A tryptophan sits in the middle of a helical patch on a bacterial toxin, with aromatic neighbours beside it and acidic side chains around it. That toxin is our target, and the binder is a nanobody.

Target sequence: MLKILTSPEAENDLDEIWWYIAQDNPDSADKLLDEIEETSRKLARFINMGRSRDELHPGLKSFPVGMYLIFYMPICGGIEIVRVLHGMMDIDSFF

Starting nanobody: EVQLVESGGGLVQPGGSLRLSCAASGRTSSIRLMAWYRQAPGKGRELVAGIIRTGFTQYADSVKGRFTISRDNAKNTLYLQMNSLRPEDTAVYYCAAPVRLRRTGASNLAGLFDYWGQGTLVTVSS

The two are predicted to dock like this:
């Protein structure tokens, strides 16, 4: 089984995203987090699907899900989800 | 499991202030979101404010600028500072927390919350 580790910061990101969306529609919030999880499984299998983000951190990659970006890095046996941020945010300030 | 106990309710005149507290006990390390709900007579429960462990907050439009939610993670205590109180703020106020943030098939936001306090009455009247 491929590993998918989620950093503490990414866990906080997911909580904030869920909470923000769930105010209007809990089902939509759950669906987005399910899509992020499914995409993370694909990224673990196909690590190079994402865009290289070496300008932010060596080895970092990103991949979009809706209006959000999954930031991840290769690790032994899979990937680590480093952050999950809205694409309209000032991304540089988080790295 | 988790137990929630509210305090601080009472009778106050319009324009006054109250500070509600909610003490959490039990397996509090699993609490990632806490919220205040209120229920006026003859109405359903409505979200007043919520806060996650990172400090990110949301407020109902009707209380923005007047109420402030906060939490003390070390004491596992949730607070609601209520300023500029109005008669329409009269309600039983409940502290609530979910077991987890996600629930497949939930039909409304209140249904995501598993732990509820007993409620504390706030009456705003001259």
């Amino acid at each position: 089984m491929l590993k998918i580790l989620t950093s503490p910061e990414a866990e906080n990101d997911l909580d904030e995203i869920w909470w923000y969306i769930a105010q209007d529609n809990p089902d939509s919030a759950d669906k987005l987090l399910d899509e992020i999880e499914e995409t993370s499984r694909k990224l673990a299998r196909f690590i190079n699907m994402g865009r290289s983000r070496d300008e932010l951190h060596p080895g970092l990659k990103s991949f979009p899900v809706g209006m959000y970006l999954i930031f991840y890095m290769p690790i032994c046996g899979g990937i680590e989800i480093v952050r999950v941020l809205h694409g309209m945010m000032d991304i540089d300030s988080f790295f | 499991e988790v137990q929630l106990v509210e305090s601080g309710g009472g009778l106050v005149q319009p324009g006054g202030s109250l500070r509600l507290s909610c003490a959490a006990s039990g397996r509090t390390s699993s609490i990632r979101l806490m919220a205040w709900y209120r229920q006026a007579p003859g109405k359903g429960r409505e979200l007043v404010a919520g806060i996650i462990r990172t400090g990110f907050t949301q407020y109902a439009d009707s209380v923005k600028g007047r109420f402030t939610i906060s939490r003390d993670n070390a004491k596992n205590t949730l607070y609601l500072q209520m300023n500029s109180l109005r008669p329409e703020d009269t309600a039983v106020y409940y502290c609530a927390a979910p077991v987890r943030l996600r629930r497949t098939g939930a039909s409304n936001l209140a249904g995501l919350f598993d732990y509820w306090g007993q409620g504390t009455l706030v009456t705003v009247s001259s």

Every structure and binding effect here is a computed estimate, presumably sensible but never measured. Residues are numbered sequentially along each chain, without an antibody numbering scheme.

At the start, the nanobody's Leu33, Leu47, Ile52, Phe56, Gln58 and Leu109 surround that tryptophan, the toxin's Trp19, while the CDR3 loop covers the adjacent Trp18. All substitutions are in the nanobody, and each candidate is compared with the incumbent, the best design so far.

Q: What happens if we change leucine 109 to tryptophan in CDR3?

A: The candidate is predicted to bind more weakly. Leu109 rests against the toxin's Trp19, Ala22 and Gln23, where a double ring may be too bulky. No reliable binding arrangement emerges to confirm this.

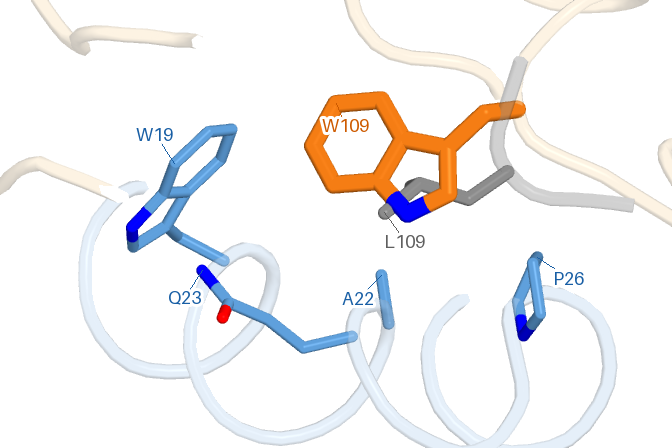
Leucine 109 to tryptophan, with the old side chain gray, the new one orange, and the toxin's Trp19, Ala22, Gln23 and Pro26 blue. Each close-up shows one of several predicted models, with close polar atoms joined by dashes; the discussion ignores those that don't recur across predictions.

Q: How about isoleucine 52 to aspartate, leucine 101 to isoleucine and arginine 102 to methionine?

A: Predicted binding is far weaker. Ile52 in CDR2 touches the toxin's Asp15, Glu16 and Trp19. In CDR3, Leu101 meets its Asp15 and Trp18, and Arg102 forms salt bridges with its Asp34 and Glu37. Adding negative charge and removing positive charge probably suits this acidic surface poorly, though the new contacts are uncertain.

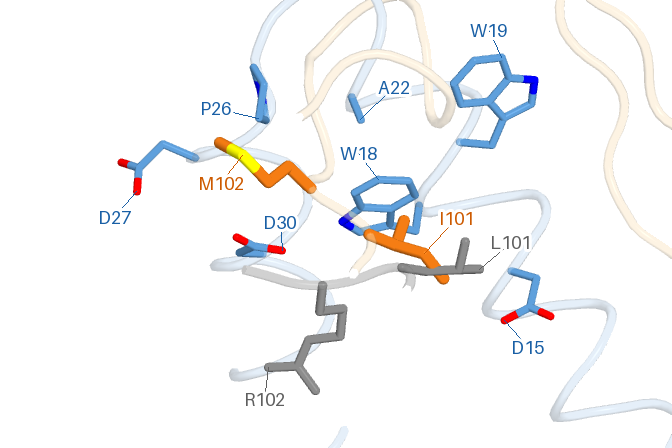
Arginine 102 to methionine and leucine 101 to isoleucine, overlaid on the earlier pose near the toxin's Asp15, Trp18 and Asp30.

Q: And leucine 101 to isoleucine with leucine 109 to proline?

A: This pair is expected to bind more weakly, and it cannot be placed reliably. The leucines cover the toxin's Trp18 and Trp19 respectively. Proline restricts the backbone and isoleucine branches close to it, so either could distort CDR3.

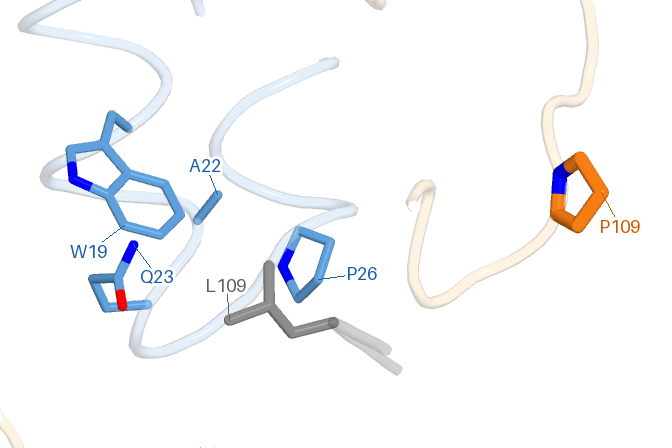
Leucine 109 to proline, overlaid on the earlier pose beside the toxin's Trp19, Ala22 and Gln23.

Q: What does isoleucine 52 to leucine do?

A: The candidate is predicted to bind more tightly and becomes the incumbent. Leu52 touches the same toxin residues, Asp15, Glu16 and Trp19, so moving the branch may simply improve the fit. Elsewhere, Arg102 gains the toxin's Leu14, and Leu112 leaves its Pro26.

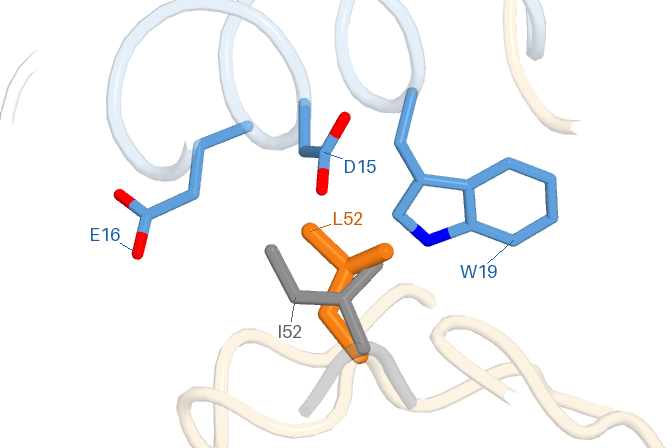
Isoleucine 52 to leucine beside the toxin's Asp15, Glu16 and Trp19.

Q: Suppose we change arginine 102 to tryptophan and leucine 112 to valine?

A: Modelled binding tightens, and both CDR3 substitutions carry forward. In the incumbent, Arg102 pairs with the toxin's Glu11 and Asp15 and lies along its Leu14, Trp18 and Leu33. Trp102 gives up the salt bridges but keeps that hydrophobic patch and hydrogen-bonds to Asp15. Val112 holds the toxin's Trp18 and adds Pro26. A broad ring plausibly suits the patch, but either substitution could be responsible.

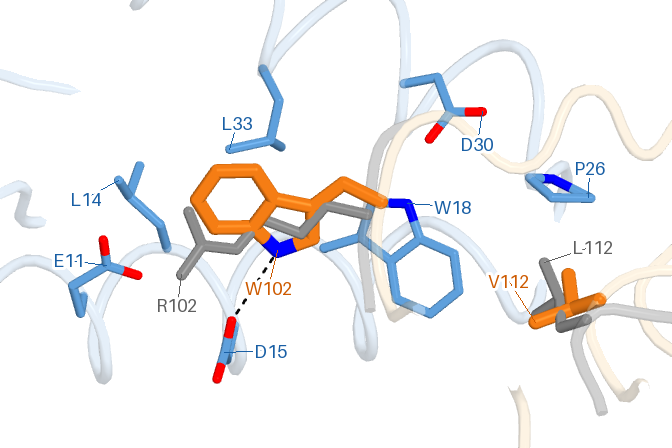
Arginine 102 to tryptophan and leucine 112 to valine, with the toxin's Leu14, Asp15, Trp18, Pro26 and Leu33.

Q: What comes of arginine 32 to tyrosine in CDR1?

A: Much weaker binding is predicted, with no dependable placement on the toxin. Arg32 forms a salt bridge with the toxin's Asp15. Tyrosine cannot supply that charge, and its rigid ring may also fit badly.

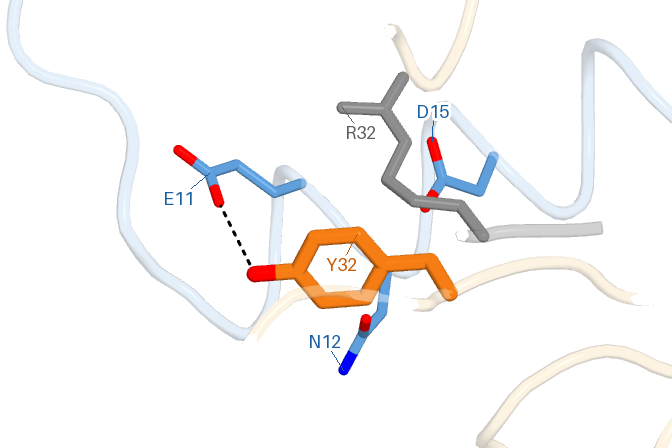
Arginine 32 to tyrosine near the toxin's Glu11, Asn12 and Asp15.

Q: What about arginine 32 to alanine with leucine 109 to isoleucine?

A: The candidate is predicted to bind more weakly. Ala32 hardly reaches the toxin's Asp15, which also loses its hydrogen bond from Trp102, and Ile109 lets go of the toxin's Gln23. The missing salt bridge is a likely contributor, though it is not isolated here.

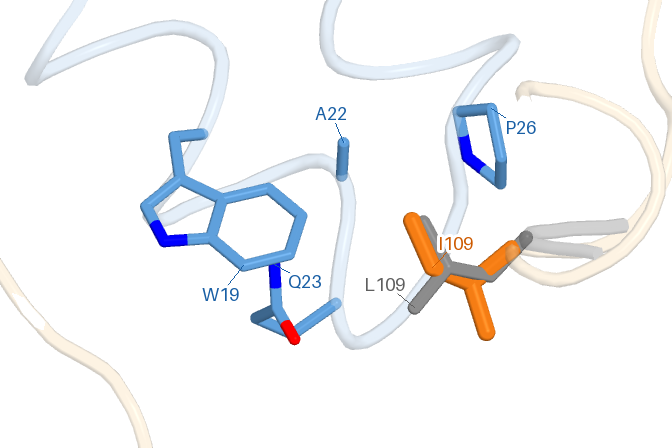
Leucine 109 to isoleucine beside the toxin's Trp19, Ala22 and Gln23.

Q: How do leucine 52 to phenylalanine and tryptophan 102 to arginine fare?

A: Computed binding is far weaker. Phe52 keeps leucine's partners and Arg102 regains salt bridges to the toxin's Glu11 and Asp15. However, Phe56 loses the toxin's Trp19, and Arg103 loses its Asp30 and Asp34. The cost may lie in these disturbed neighbours.

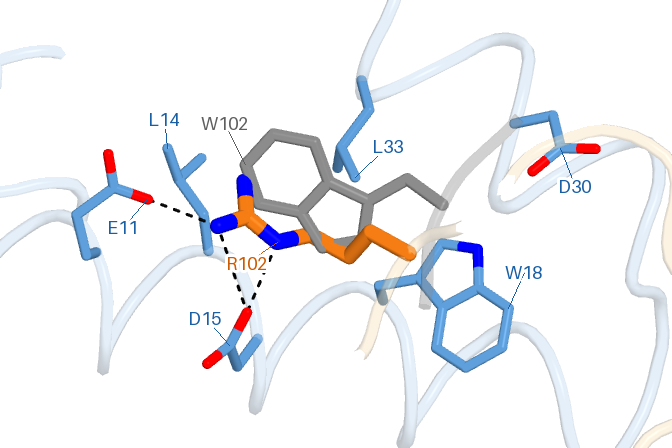
Tryptophan 102 to arginine among the toxin's Glu11, Asp15, Trp18 and Leu33.

Q: What if we combine phenylalanine 56 to leucine, tryptophan 102 to tyrosine and valine 112 to leucine?

A: Together they are predicted to weaken binding. Each gives up something on the toxin: Leu56 in CDR2 loses Tyr20, Tyr102 loses Leu14 and the hydrogen bond to Asp15, and Leu112 loses Pro26. This candidate alone cannot tell us which loss matters.

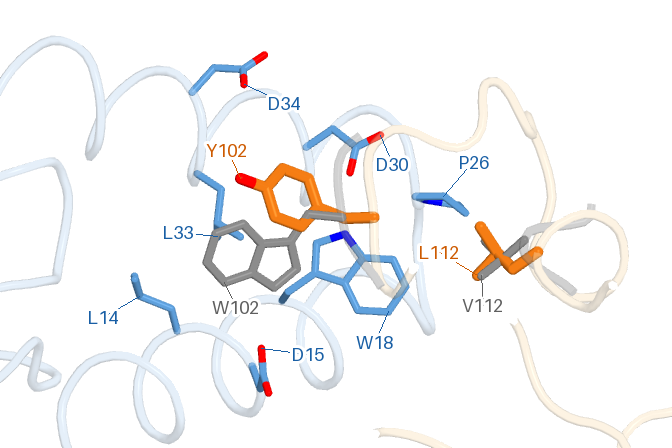
Tryptophan 102 to tyrosine and valine 112 to leucine, with the toxin's Leu14, Trp18, Pro26 and Leu33.

Q: And tryptophan 102 to methionine with leucine 109 to glutamate?

A: The nanobody is expected to bind far more weakly, and its position becomes uncertain. Methionine lacks the ring that lies on the toxin's Leu14, Trp18 and Leu33. Glutamate brings charge to a largely nonpolar spot by its Trp19 and Ala22. Both could hurt.

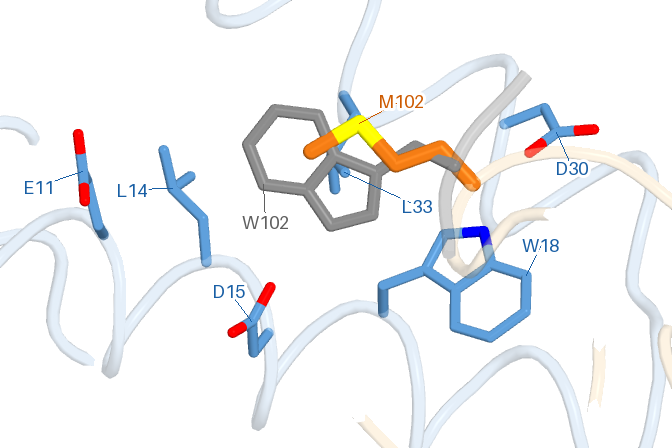
Tryptophan 102 to methionine near the toxin's Leu14, Asp15, Trp18 and Leu33.

Q: What follows from threonine 57 to alanine in CDR2?

A: Tighter binding is predicted, making this the incumbent. Either residue only grazes the toxin's Trp19, but the backbone of the nanobody's Gly50 now hydrogen-bonds to that tryptophan. The benefit seems indirect, perhaps from the loop settling differently.

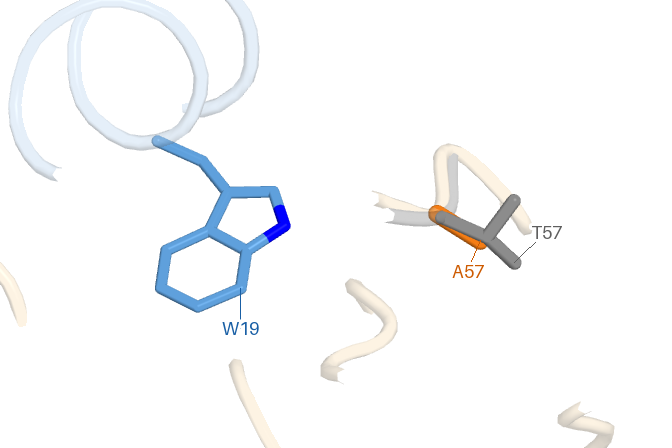
Threonine 57 to alanine near the toxin's Trp19.

Q: How about leucine 52 to methionine with tryptophan 102 to lysine?

A: This candidate is predicted to bind much more weakly. Met52 loses the toxin's Glu16, Lys102 loses its Leu14, and Gly50's hydrogen bond disappears. A new salt bridge from Lys102 to the toxin's Asp15 apparently does not compensate.

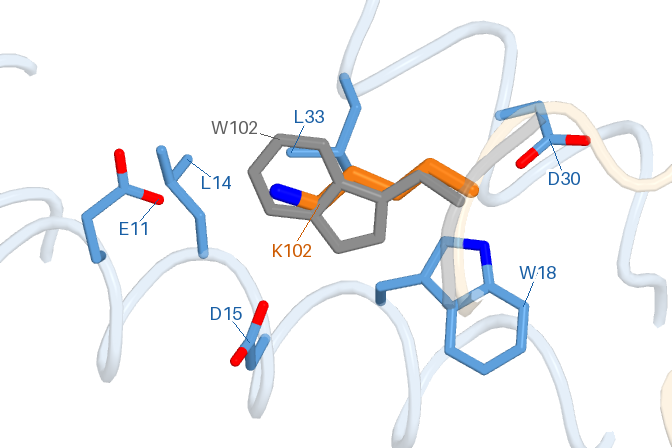
Tryptophan 102 to lysine among the toxin's Leu14, Asp15, Trp18 and Leu33.

Q: Suppose we change glycine 50 to phenylalanine in CDR2, along with leucine 109 to isoleucine?

A: Predicted binding weakens sharply. Ile109 keeps leucine's partners, while Phe50 presses on the toxin's Trp19 in place of the backbone hydrogen bond. Leu52 and Phe56 both lose that tryptophan, suggesting that the new ring crowds them out.

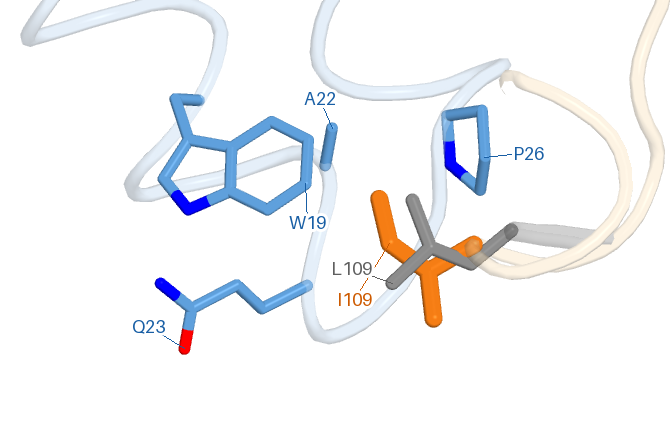
Leucine 109 to isoleucine with the toxin's Trp19, Ala22, Gln23 and Pro26.

Q: What does glycine 50 to leucine do alone?

A: It is predicted to make binding far weaker. Side-chain contact again replaces the hydrogen bond to the toxin's Trp19. Phe56 loses the toxin's Tyr20, and Gln58 trades packing for hydrogen bonds with its Trp19 and Gln23. Glycine's value is probably the room it leaves.

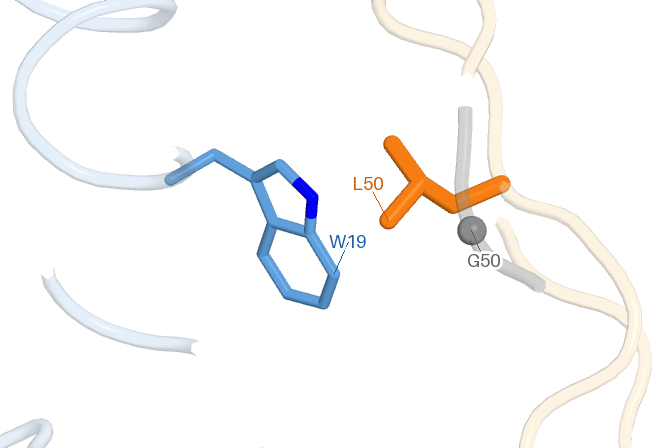
Glycine 50 to leucine beside the toxin's Trp19.

Q: And phenylalanine 56 to leucine by itself?

A: Expected binding is essentially unchanged, so the incumbent stays. Leu56 keeps the toxin's Glu16 and Trp19 but loses Tyr20. Gly50's hydrogen bond goes too, so neither lost contact seems indispensable. The earlier setback involving Leu56 may therefore owe more to positions 102 and 112.

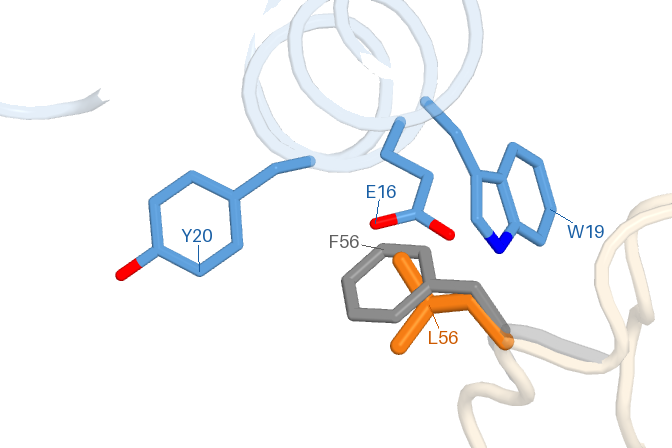
Phenylalanine 56 to leucine beside the toxin's Glu16, Trp19 and Tyr20.

Q: What happens with arginine 32 to lysine, proline 98 to alanine and alanine 106 to serine?

A: The candidate is predicted to bind more tightly, and all three are kept. Lys32 preserves the salt bridge to the toxin's Asp15 and also nestles against it. In CDR3, position 98 makes no lasting contact before or after, and Ser106 only brushes the toxin's Asp27. Gln58 and Tyr59 gain hydrogen bonds to the toxin's Gln23, while Trp102 leaves its Leu14 and Trp18 and bonds to its Asp30 backbone. The loops may be readjusting, but no single substitution can take the credit.

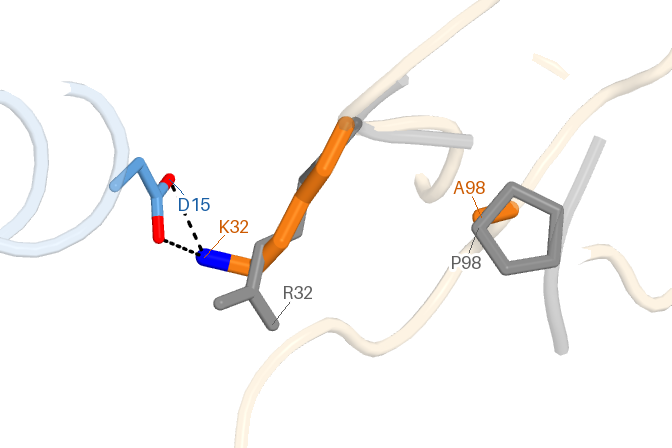
Arginine 32 to lysine and proline 98 to alanine, with the toxin's Asp15.

This incumbent is the best design overall, predicted to bind far more tightly than the start, with a confidently modelled interface.

Final nanobody: EVQLVESGGGLVQPGGSLRLSCAASGRTSSIKLMAWYRQAPGKGRELVAGILRTGFAQYADSVKGRFTISRDNAKNTLYLQMNSLRPEDTAVYYCAAAVRLWRTGSSNLAGVFDYWGQGTLVTVSS

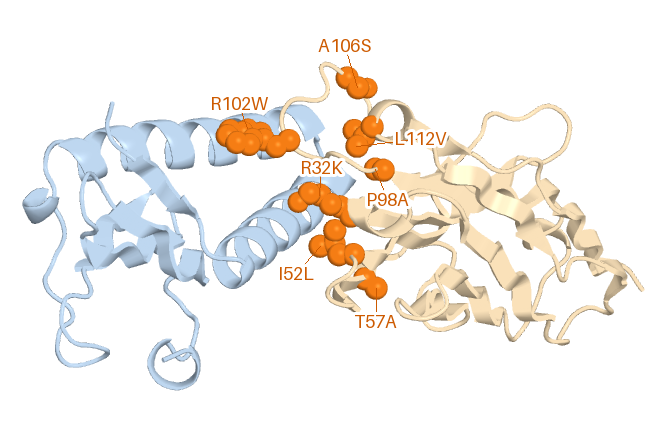
The whole final complex, with the toxin pale blue, the nanobody pale orange, and side chains that differ from the start as orange spheres.

What, then, does this toxin want from a binder? Around its Trp19, the predictions favor a close hydrophobic fit from the nanobody's Leu33, Leu52 and Leu109, with phenylalanine or leucine at 56, glycine at 50 and alanine at 57. Leu101 and Val112 cover the toxin's Trp18, and the leading designs lay Trp102 against its Leu33, although position 102 is never varied alone.

Along the polar rim, they favor a positive side chain at 32 for the toxin's Asp15, Arg103 for its Asp34 and Glu37, and hydrogen bonds from Thr54 and Gln58 to its Glu16 and Gln23. They disfavor bulk at 50, tryptophan at 109 and tyrosine at 32. On the less direct evidence of combined substitutions, they also argue against acidic residues at 52 or 109, proline at 109, and giving up tryptophan at 102.